The starting design was a 117-residue nanobody, modelled against an AhpD family alkylhydroperoxidase from Actinomycetes. Every structure and binding outcome here was computed, not measured in a lab.

Target sequence: MATDHAHAGFDVPAGSDPLGRPVDGSLLGKFIGAAFDGCTSCQDAHLTILVQDAPTTARLVELACVGVQQAMGGLPANLTDLASSDPSSREFRLLVAAGLHEGNDVMWARCAEMAPVERRAAANTAADLLVGLMS

Starting nanobody: QLQLVESGGGLVQAGGSMRLSCAASGFSPTLIIGWHRQAPGKQRELVAKILRGNTIYDDSVKGRFTISRDNTKNTVYLQMNSLKVEDTAVYYCAARNLFLSEENAYWGQGTQVTVSS

Predicted starting complex, target first:
């Protein structure tokens, strides 16, 4: 039964963690594919695993930023403004602001310090952005 | 393997219009398709690109060029209006995964656009 839900395949580039921490690109591809297809059960199943994997969560946040940059020509200021009333999660904005202003290694470290519920909020925002760009 | 077929180039007078077409063998949700141009002796530069409804234009063509896509024909168009002599170049269609840099792009063979004064 685990293969009853076929989703769009997404090839995610190999991780670019400056410290060489392992990133699960297959999990990212499956999560993004489930989100794109609107399959909440598969999305939640992948997300439950993802939030325990800080490097892979950090990579997902990076991919969302890359996607926004590539599709829109820059990162809108509301994605880094911690006081914003933007629908993006505060956790996502904290990570993006860290990456932009303090460096990528700081963003990955901040992601690792987060609780799984905080990583869940950031990951959901990243998925929403990517799906919005691809829809 | 993704394939790109360009068409529509040629000779046009300044002030005129021309439409370039780029037919792709398939579209995916992560596929950015765009047009680049290279004038003699110059570096290749982005003209316009499109991911679904998100479009980006080089400042030199804003308001004159329009990029669009037809999902039923797997084709991207570049409508070029108010053409100037400086728009003369070889125009290349390029496609790439949203998550990858331009160095991983698939490129068409190019089509010449010549704008005469």
């Amino acid at each position: 039964m685990a293969t009853d839900h076929a989703h769009a395949g997404f090839d995610v580039p190999a991780g670019s963690d400056p410290l060489g921490r392992p990133v699960d690109g297959s999990l990212l591809g499956k999560f993004i594919g489930a989100a794109f297809d609107g399959c909440t059960s598969c999305q939640d199943a992948h997300l439950t695993i993802l939030v325990q994997d800080a490097p892979t969560t950090a990579r997902l946040v990076e991919l969302a930023c890359v996607g926004v940059q590539q599709a829109m020509g820059g990162l809108p200021a509301n994605l880094t403004d911690l006081a914003s009333s933007d629908p993006s999660s505060r956790e996502f904005r904290l990570l993006v602001a860290a990456g932009l202003h303090e460096g990528n290694d700081v963003m990955w470290a901040r992601c690792a310090e987060m609780a799984p519920v905080e990583r869940r909020a950031a990951a959901n925002t990243a998925a929403d952005l990517l799906v919005g760009l691809m829809s | 393997q993704l394939q790109l077929v360009e068409s529509g180039g040629g000779l046009v007078q300044a002030g005129g219009s021309m439409r370039l077409s780029c037919a792709a063998s398939g579209f995916s949700p992560t596929l950015i398709i765009g047009w680049h141009r290279q004038a003699p002796g110059k570096q290749r530069e982005l003209v316009a690109k499109i991911l679904r409804g998100n479009t980006i234009y080089d400042d030199s063509v804003k308001g004159r060029f329009t990029i669009s896509r037809d999902n039923t024909k797997n084709t991207v168009y570049l409508q070029m209006n108010s053409l100037k002599v400086e728009d003369t170049a070889v125009y290349y269609c390029a496609a790439r995964n949203l998550f990858l840099s331009e160095e991983n792009a698939y490129w068409g063979q190019g089509t010449q656009v010549t704008v005469s004064s």

All three of the nanobody's binding loops met the target (numbering runs sequentially along each chain, with no antibody scheme). In CDR1, P29 and T30 lay against target F10. CDR2 covered target Q70 to M72 and the end of the target chain, L133 to S135. In CDR3, L98, F99 and L100 rested on a mostly nonpolar patch formed by target P13, L63, G67 and L130. The binder's K49 and R96 both hydrogen bonded to target Q70.

The first mutant paired L51V in CDR2 with L100W in CDR3. L51 had rested on target A71 and L133, and L100 on target P13. The prediction: probably a much worse binder. No reliable pose emerged. Valine may have been too short or tryptophan too bulky, but the pairing left the cause open.

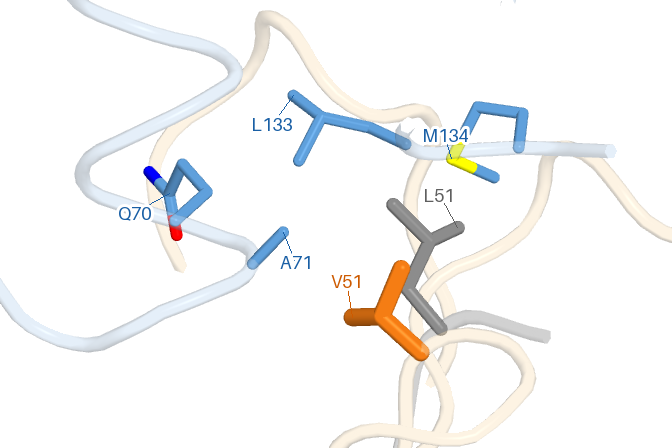
Binder swap L51V beside target Q70, A71, L133 and M134, with the old side chain gray, the new one orange and the target's residues blue. The close-ups each come from a single predicted structure, whose polar contacts are dashed; only those that persist from model to model count as bonds in the text.

Next came I56S in CDR2, where isoleucine had leaned on target A71 and M72. The swap seemed to diminish predicted affinity, and the nanobody could not be placed with confidence. Serine is small and polar, so it probably made a poor cover for those nonpolar side chains.

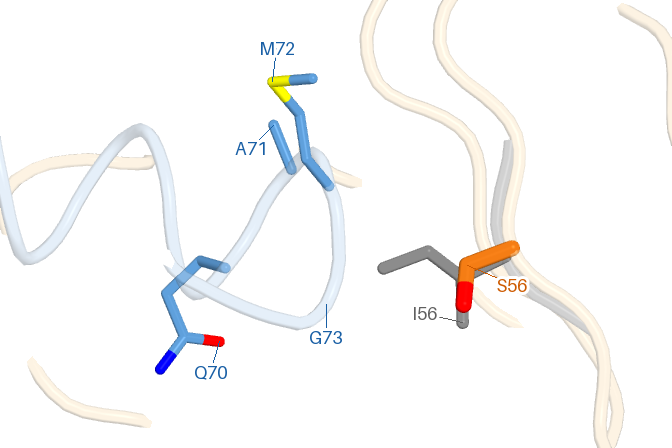
I56S, laid onto the earlier pose, near target Q70, A71, M72 and G73.

F99W enlarged the CDR3 ring that had touched target P13, L63 and L130. As a variant of the starting design, it was predicted to be a far stronger binder, and it became the baseline, the design on which further swaps were made. Tryptophan kept the old contacts, reached target V12, I32 and V66, and hydrogen bonded to the backbone of target L63. The larger ring likely filled this hydrophobic pocket more completely, while its NH supplied a hydrogen bond donor that phenylalanine lacks.

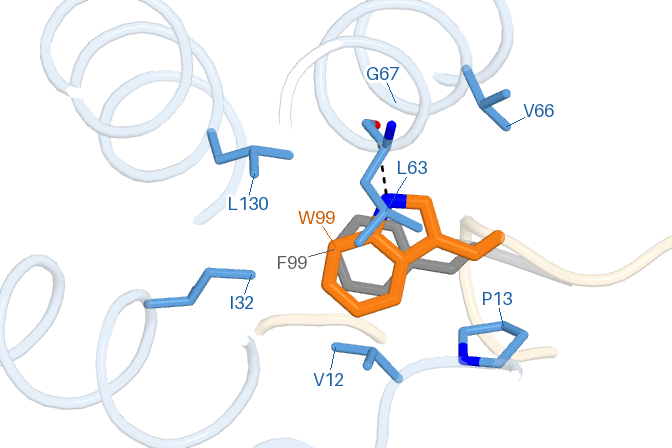
F99W among target V12, P13, I32, L63, V66, G67 and L130.

L98E put an acid next door, where leucine had lain over target G67. The computed verdict: probably a much worse binder, with no dependable pose. Glycine leaves a helix surface open for close packing, and a glutamate pressed there would presumably shed water without gaining a partner for its charge.

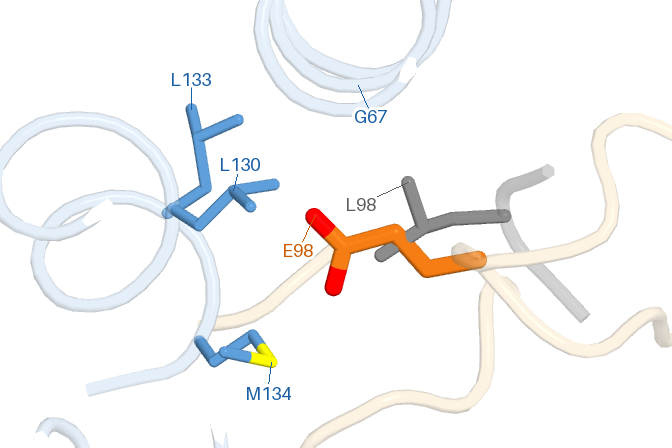
L98E, laid onto the earlier pose, near target G67, L130, L133 and M134.

L98T and W99K together changed the leucine on target G67 and the tryptophan in the pocket around target L63. The pair seemed to cut predicted affinity sharply, and no clear binding mode was found. Both swaps made a nonpolar stretch of CDR3 more polar, a plausible reason for the loss, though their shares could not be separated.

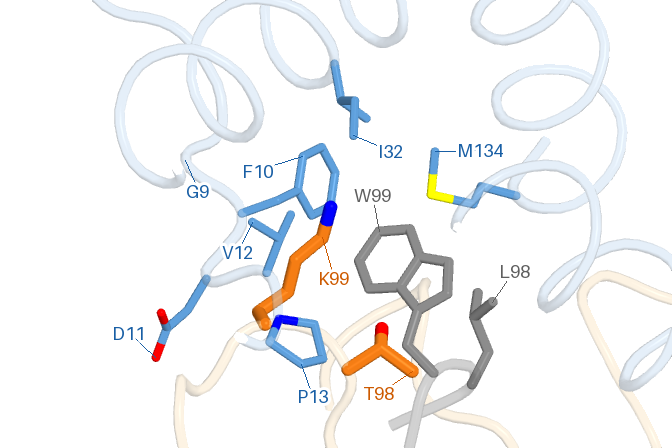
W99K and L98T, laid onto the earlier pose, with target G9 to P13, I32 and M134.

Another mutant combined P29F with W99V. The proline had nestled against target F10, F36 and M134, while the tryptophan spanned the pocket from target V12 to L130. Relative to the baseline, this was a far weaker binder in the model, and its placement was uncertain. Valine probably left much of the pocket empty, and phenylalanine may have crowded the CDR1 site.

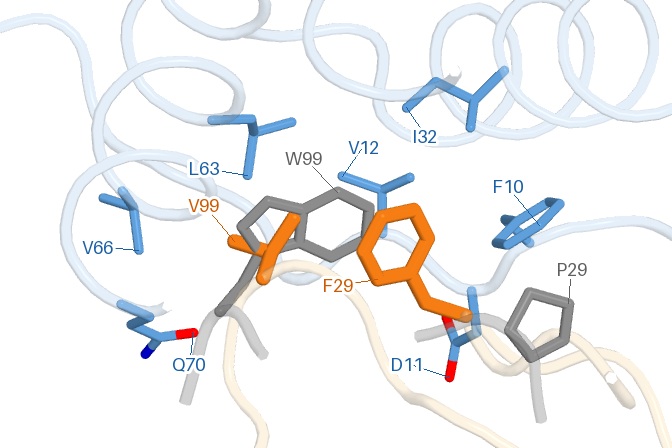
W99V and P29F with target F10, D11, V12, I32, L63, V66 and Q70.

W99I changed only the tryptophan, with its pocket contacts and its bond to the backbone of target L63. The prediction: very likely a far worse binder. There was no trustworthy pose to inspect, but isoleucine is thoroughly hydrophobic, so greasiness alone appeared insufficient. The pocket probably favored a broad, flat ring.

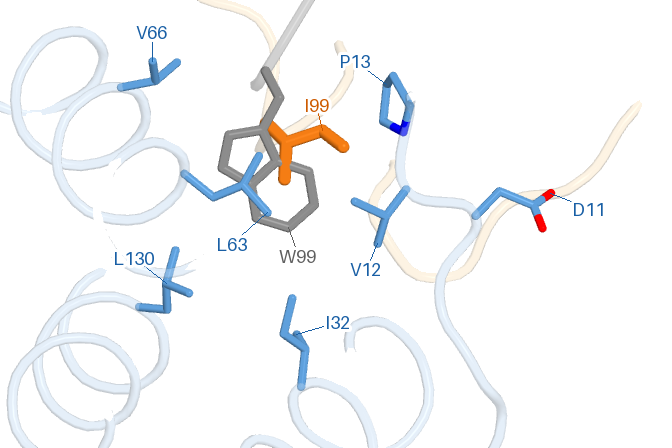
W99I with target D11, V12, P13, I32, L63, V66 and L130.

Back in CDR2, L51K came with I56L. Both original residues had touched target A71, with L51 also on target L133 and I56 on target M72. These swaps seemed to lower computed affinity steeply and left the pose unresolved. A lysine charge on a nonpolar patch was the likelier cause, although leucine's different branching could also have mattered.

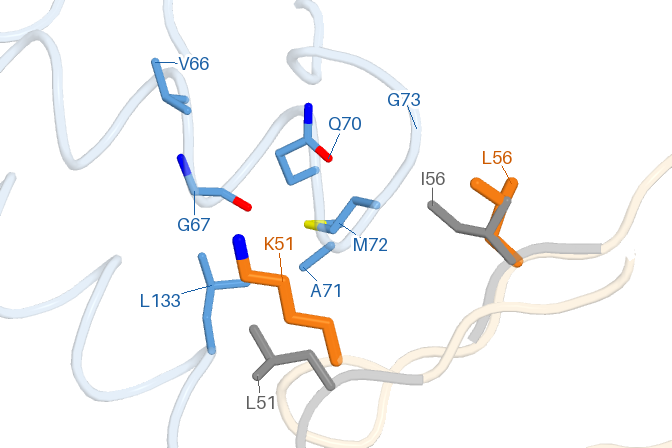
L51K and I56L, laid onto the earlier pose, near target V66, G67, Q70 to G73 and L133.

L51D and R52L altered adjacent residues. L51 had bridged target A71 and L133, while R52 lay along target M134 and S135 and hydrogen bonded to the M134 backbone. As a variant of the baseline, this was expected to bind far more weakly, and it had no convincing pose. Aspartate probably suited the nonpolar site poorly, and a leucine side chain cannot donate a hydrogen bond. Either could have contributed.

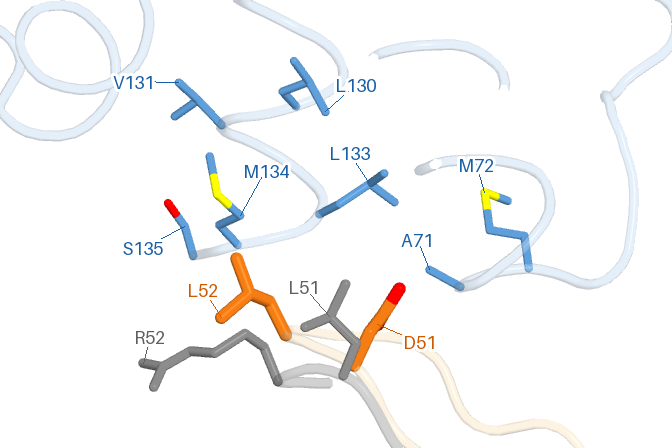
R52L and L51D, laid onto the earlier pose, near target A71, M72 and L133 to S135.

I32L and W99M followed. The binder's I32, in CDR1, had pressed against target Q70, and W99 had occupied the pocket lined by target P13, L63 and L130. The modelled result: probably a much worse binder, with no settled position on the target. Methionine is flexible and lacks tryptophan's flat face and NH, which may explain the drop, but I32L could have played a part.

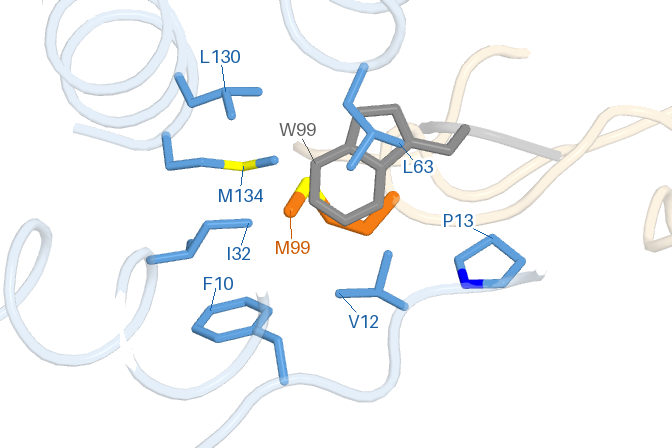
W99M with target F10, V12, P13, I32, L63, L130 and M134.

T30G removed a CDR1 side chain that had touched target F10. It seemed to reduce predicted affinity. Glycine only grazed F10, and the pose shifted: binder P29 left target F10, F36 and M134 for target A8, while binder I32 and K49 picked up target M134. Threonine may have helped hold CDR1 in place, through its own contact or by keeping the loop less flexible than glycine would.

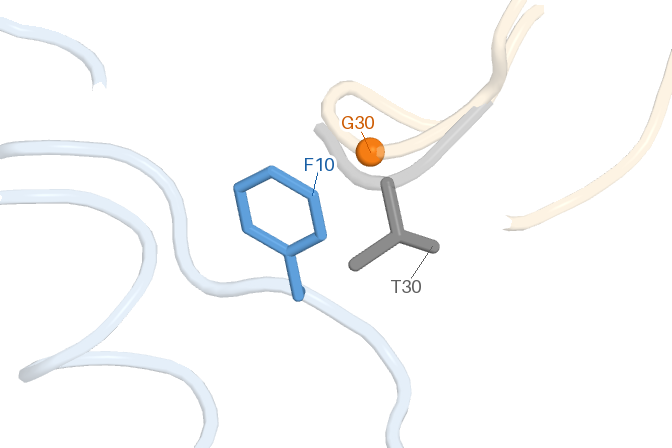
T30G beside target F10, with the old binder laid onto the new pose.

L98M was tried with W99V, replacing the leucine over target G67 and the ring that reached target L63 and L130. Against the baseline, the mutant was a far weaker binder by prediction, and its contacts could not be read reliably. Methionine is a fairly mild substitute for leucine, so suspicion fell mainly on the missing ring, though neither swap was tested alone.

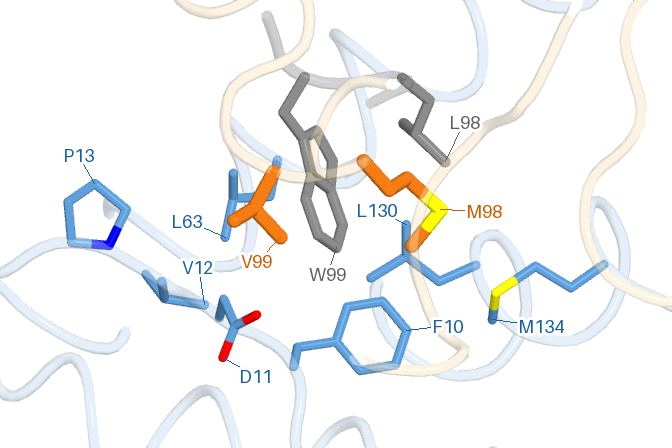
W99V and L98M with target F10 to P13, L63, L130 and M134.

R52Q and I56V shortened two CDR2 side chains, the arginine on target M134 and S135 and the isoleucine on target A71 and M72. The prediction: probably a better binder. Both swaps joined F99W in the baseline.

Glutamine kept the arginine's contacts, including the bond to the target M134 backbone, so a positive charge appeared unnecessary there. Valine sat on target M72 and G73. Elsewhere, binder T30 gained target M134 and binder I32 lost target Q70. The smaller residues may have let the loop seat more comfortably, but the credit belonged to the pair.

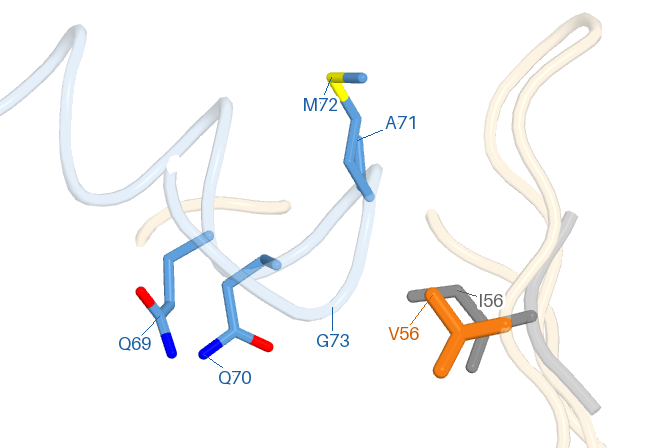
I56V beside target Q69, Q70, A71, M72 and G73.

R96I replaced the CDR3 arginine that hydrogen bonded to target Q70. It seemed to diminish modelled affinity greatly, and no credible pose remained. An isoleucine side chain cannot make that bond, which may have mattered in this version of the nanobody, as might the lost charge or a change in loop shape.

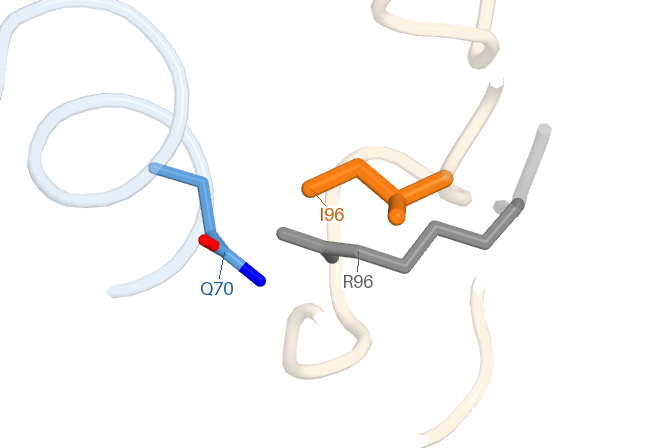
R96I beside target Q70.

P29V exchanged the proline that sat against target F10, F36 and M134. As a variant of the baseline, it was computed to be a much weaker binder. Valine touched the same residues, so the local contacts did not explain the loss. Further away, binder K49 lost a hydrogen bond to target Q70, binder N54 traded its contact with target A71 for a bond to the target L133 backbone, binder V56 left target G73, and binder I32 regained target Q70. Proline's rigid backbone may have helped set the shape of CDR1.

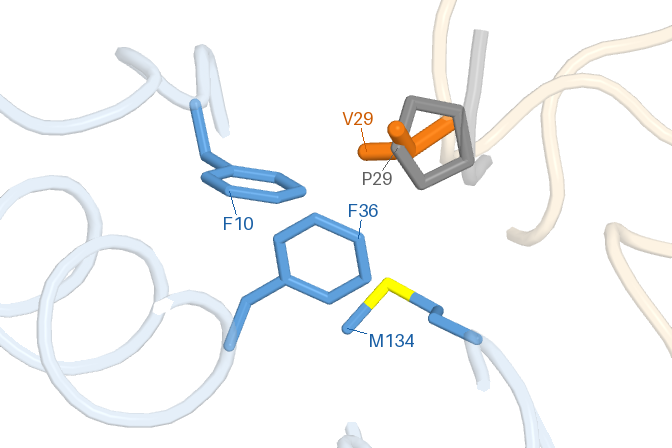
P29V against target F10, F36 and M134.

G53K was combined with R96I. G53, in CDR2, had made no lasting contact with the target, while R96 bonded to target Q70. The computed verdict: probably a better binder, and both swaps were kept. K53 only brushed target S135, and I96 had no consistent partner. However, binder I32 returned to target Q70, and the backbone of binder L100 formed a hydrogen bond to that same glutamine.

Since R96I alone had fared so badly on the same baseline, G53K made the difference in that context, though its slight contact did not explain how. Lysine may have restored the lost positive charge, or replacing glycine may have steadied CDR2. G53K was never tried alone.

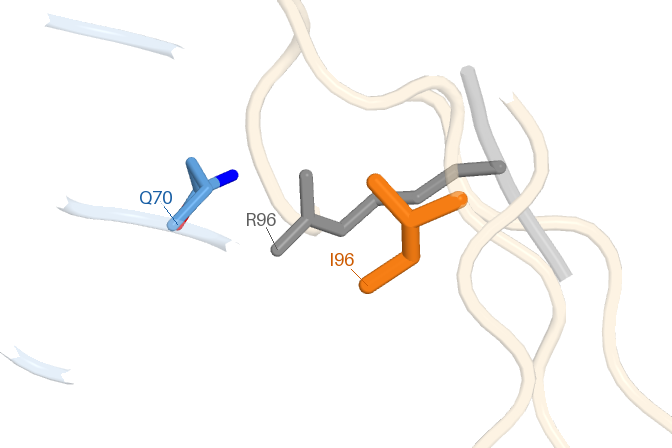
R96I in the double mutant, beside target Q70.

I32N placed a small amide in CDR1, where the binder's isoleucine had rested against target Q70. The swap seemed to weaken predicted affinity severely, and the nanobody found no consistent seat. Asparagine might look like a natural partner for glutamine, but this position probably depended on isoleucine's shape and nonpolar surface, either to meet Q70 or to support the neighboring loops.

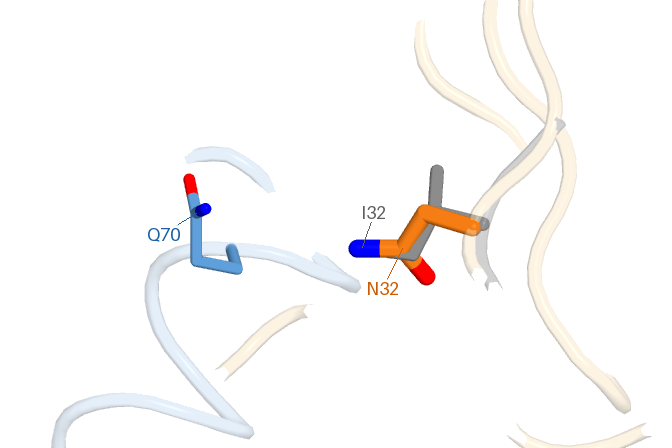
Binder swap I32N, laid onto the earlier pose, beside target Q70.

W99R put arginine in place of the tryptophan, which by then touched target F10 as well as its earlier pocket partners. As a variant of the baseline, it was modelled as a far weaker binder, with no well-defined pose. Arginine is large and can donate hydrogen bonds, but burying its charge among hydrophobic residues was probably too costly.

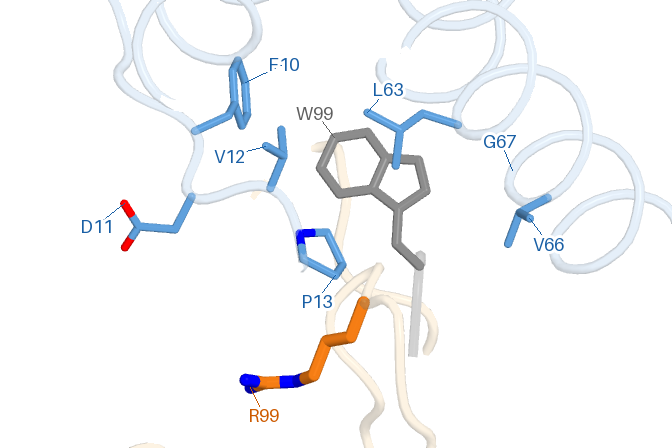
W99R, laid onto the earlier pose, with target F10 to P13, L63, V66 and G67.

The best design of the series carried F99W, R52Q, I56V, G53K and R96I. It was predicted to bind far better than the starting nanobody, and its interface was modelled with confidence.

Final nanobody: QLQLVESGGGLVQAGGSMRLSCAASGFSPTLIIGWHRQAPGKQRELVAKILQKNTVYDDSVKGRFTISRDNTKNTVYLQMNSLKVEDTAVYYCAAINLWLSEENAYWGQGTQVTVSS

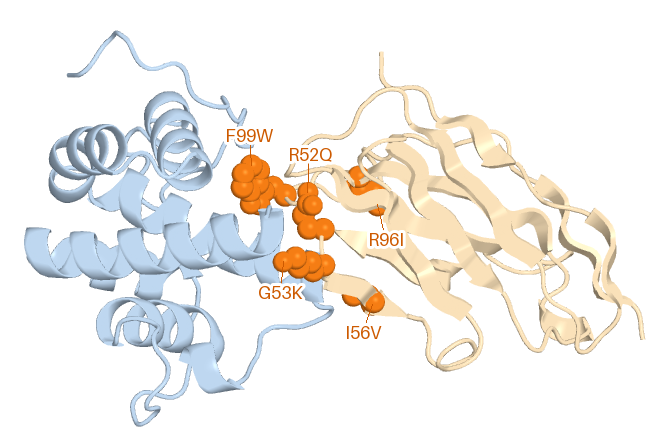
The whole final complex, with the target pale blue, the binder pale orange and the side chains that differ from the start as orange spheres.

Above all, the predictions favored tryptophan at binder position 99, filling the pocket of target F10, V12, P13, I32, L63, V66 and L130 and bonding to the L63 backbone. Phenylalanine, isoleucine and arginine all ranked far below it, as did the double mutants carrying valine, methionine or lysine there. Around that ring, the best design kept nonpolar side chains on nonpolar surfaces: L98 over target G67, L100 on target P13, L51 on target A71 and L133, and V56 on target M72. Every mutant that put a polar or charged residue at binder position 51, 56 or 98 lost ground, although several carried a second swap.

In CDR1, the models preferred proline to valine at 29, threonine to glycine at 30 and isoleucine to asparagine at 32. The other favored hydrogen bonds ran from binder Q52 to the target M134 backbone, and from binder K49 and the L100 backbone to target Q70. Giving up the binder's R96 was tolerated only alongside G53K. The changes to avoid, by these predictions, were shrinking the ring at 99, putting charge on the nonpolar patches and loosening CDR1.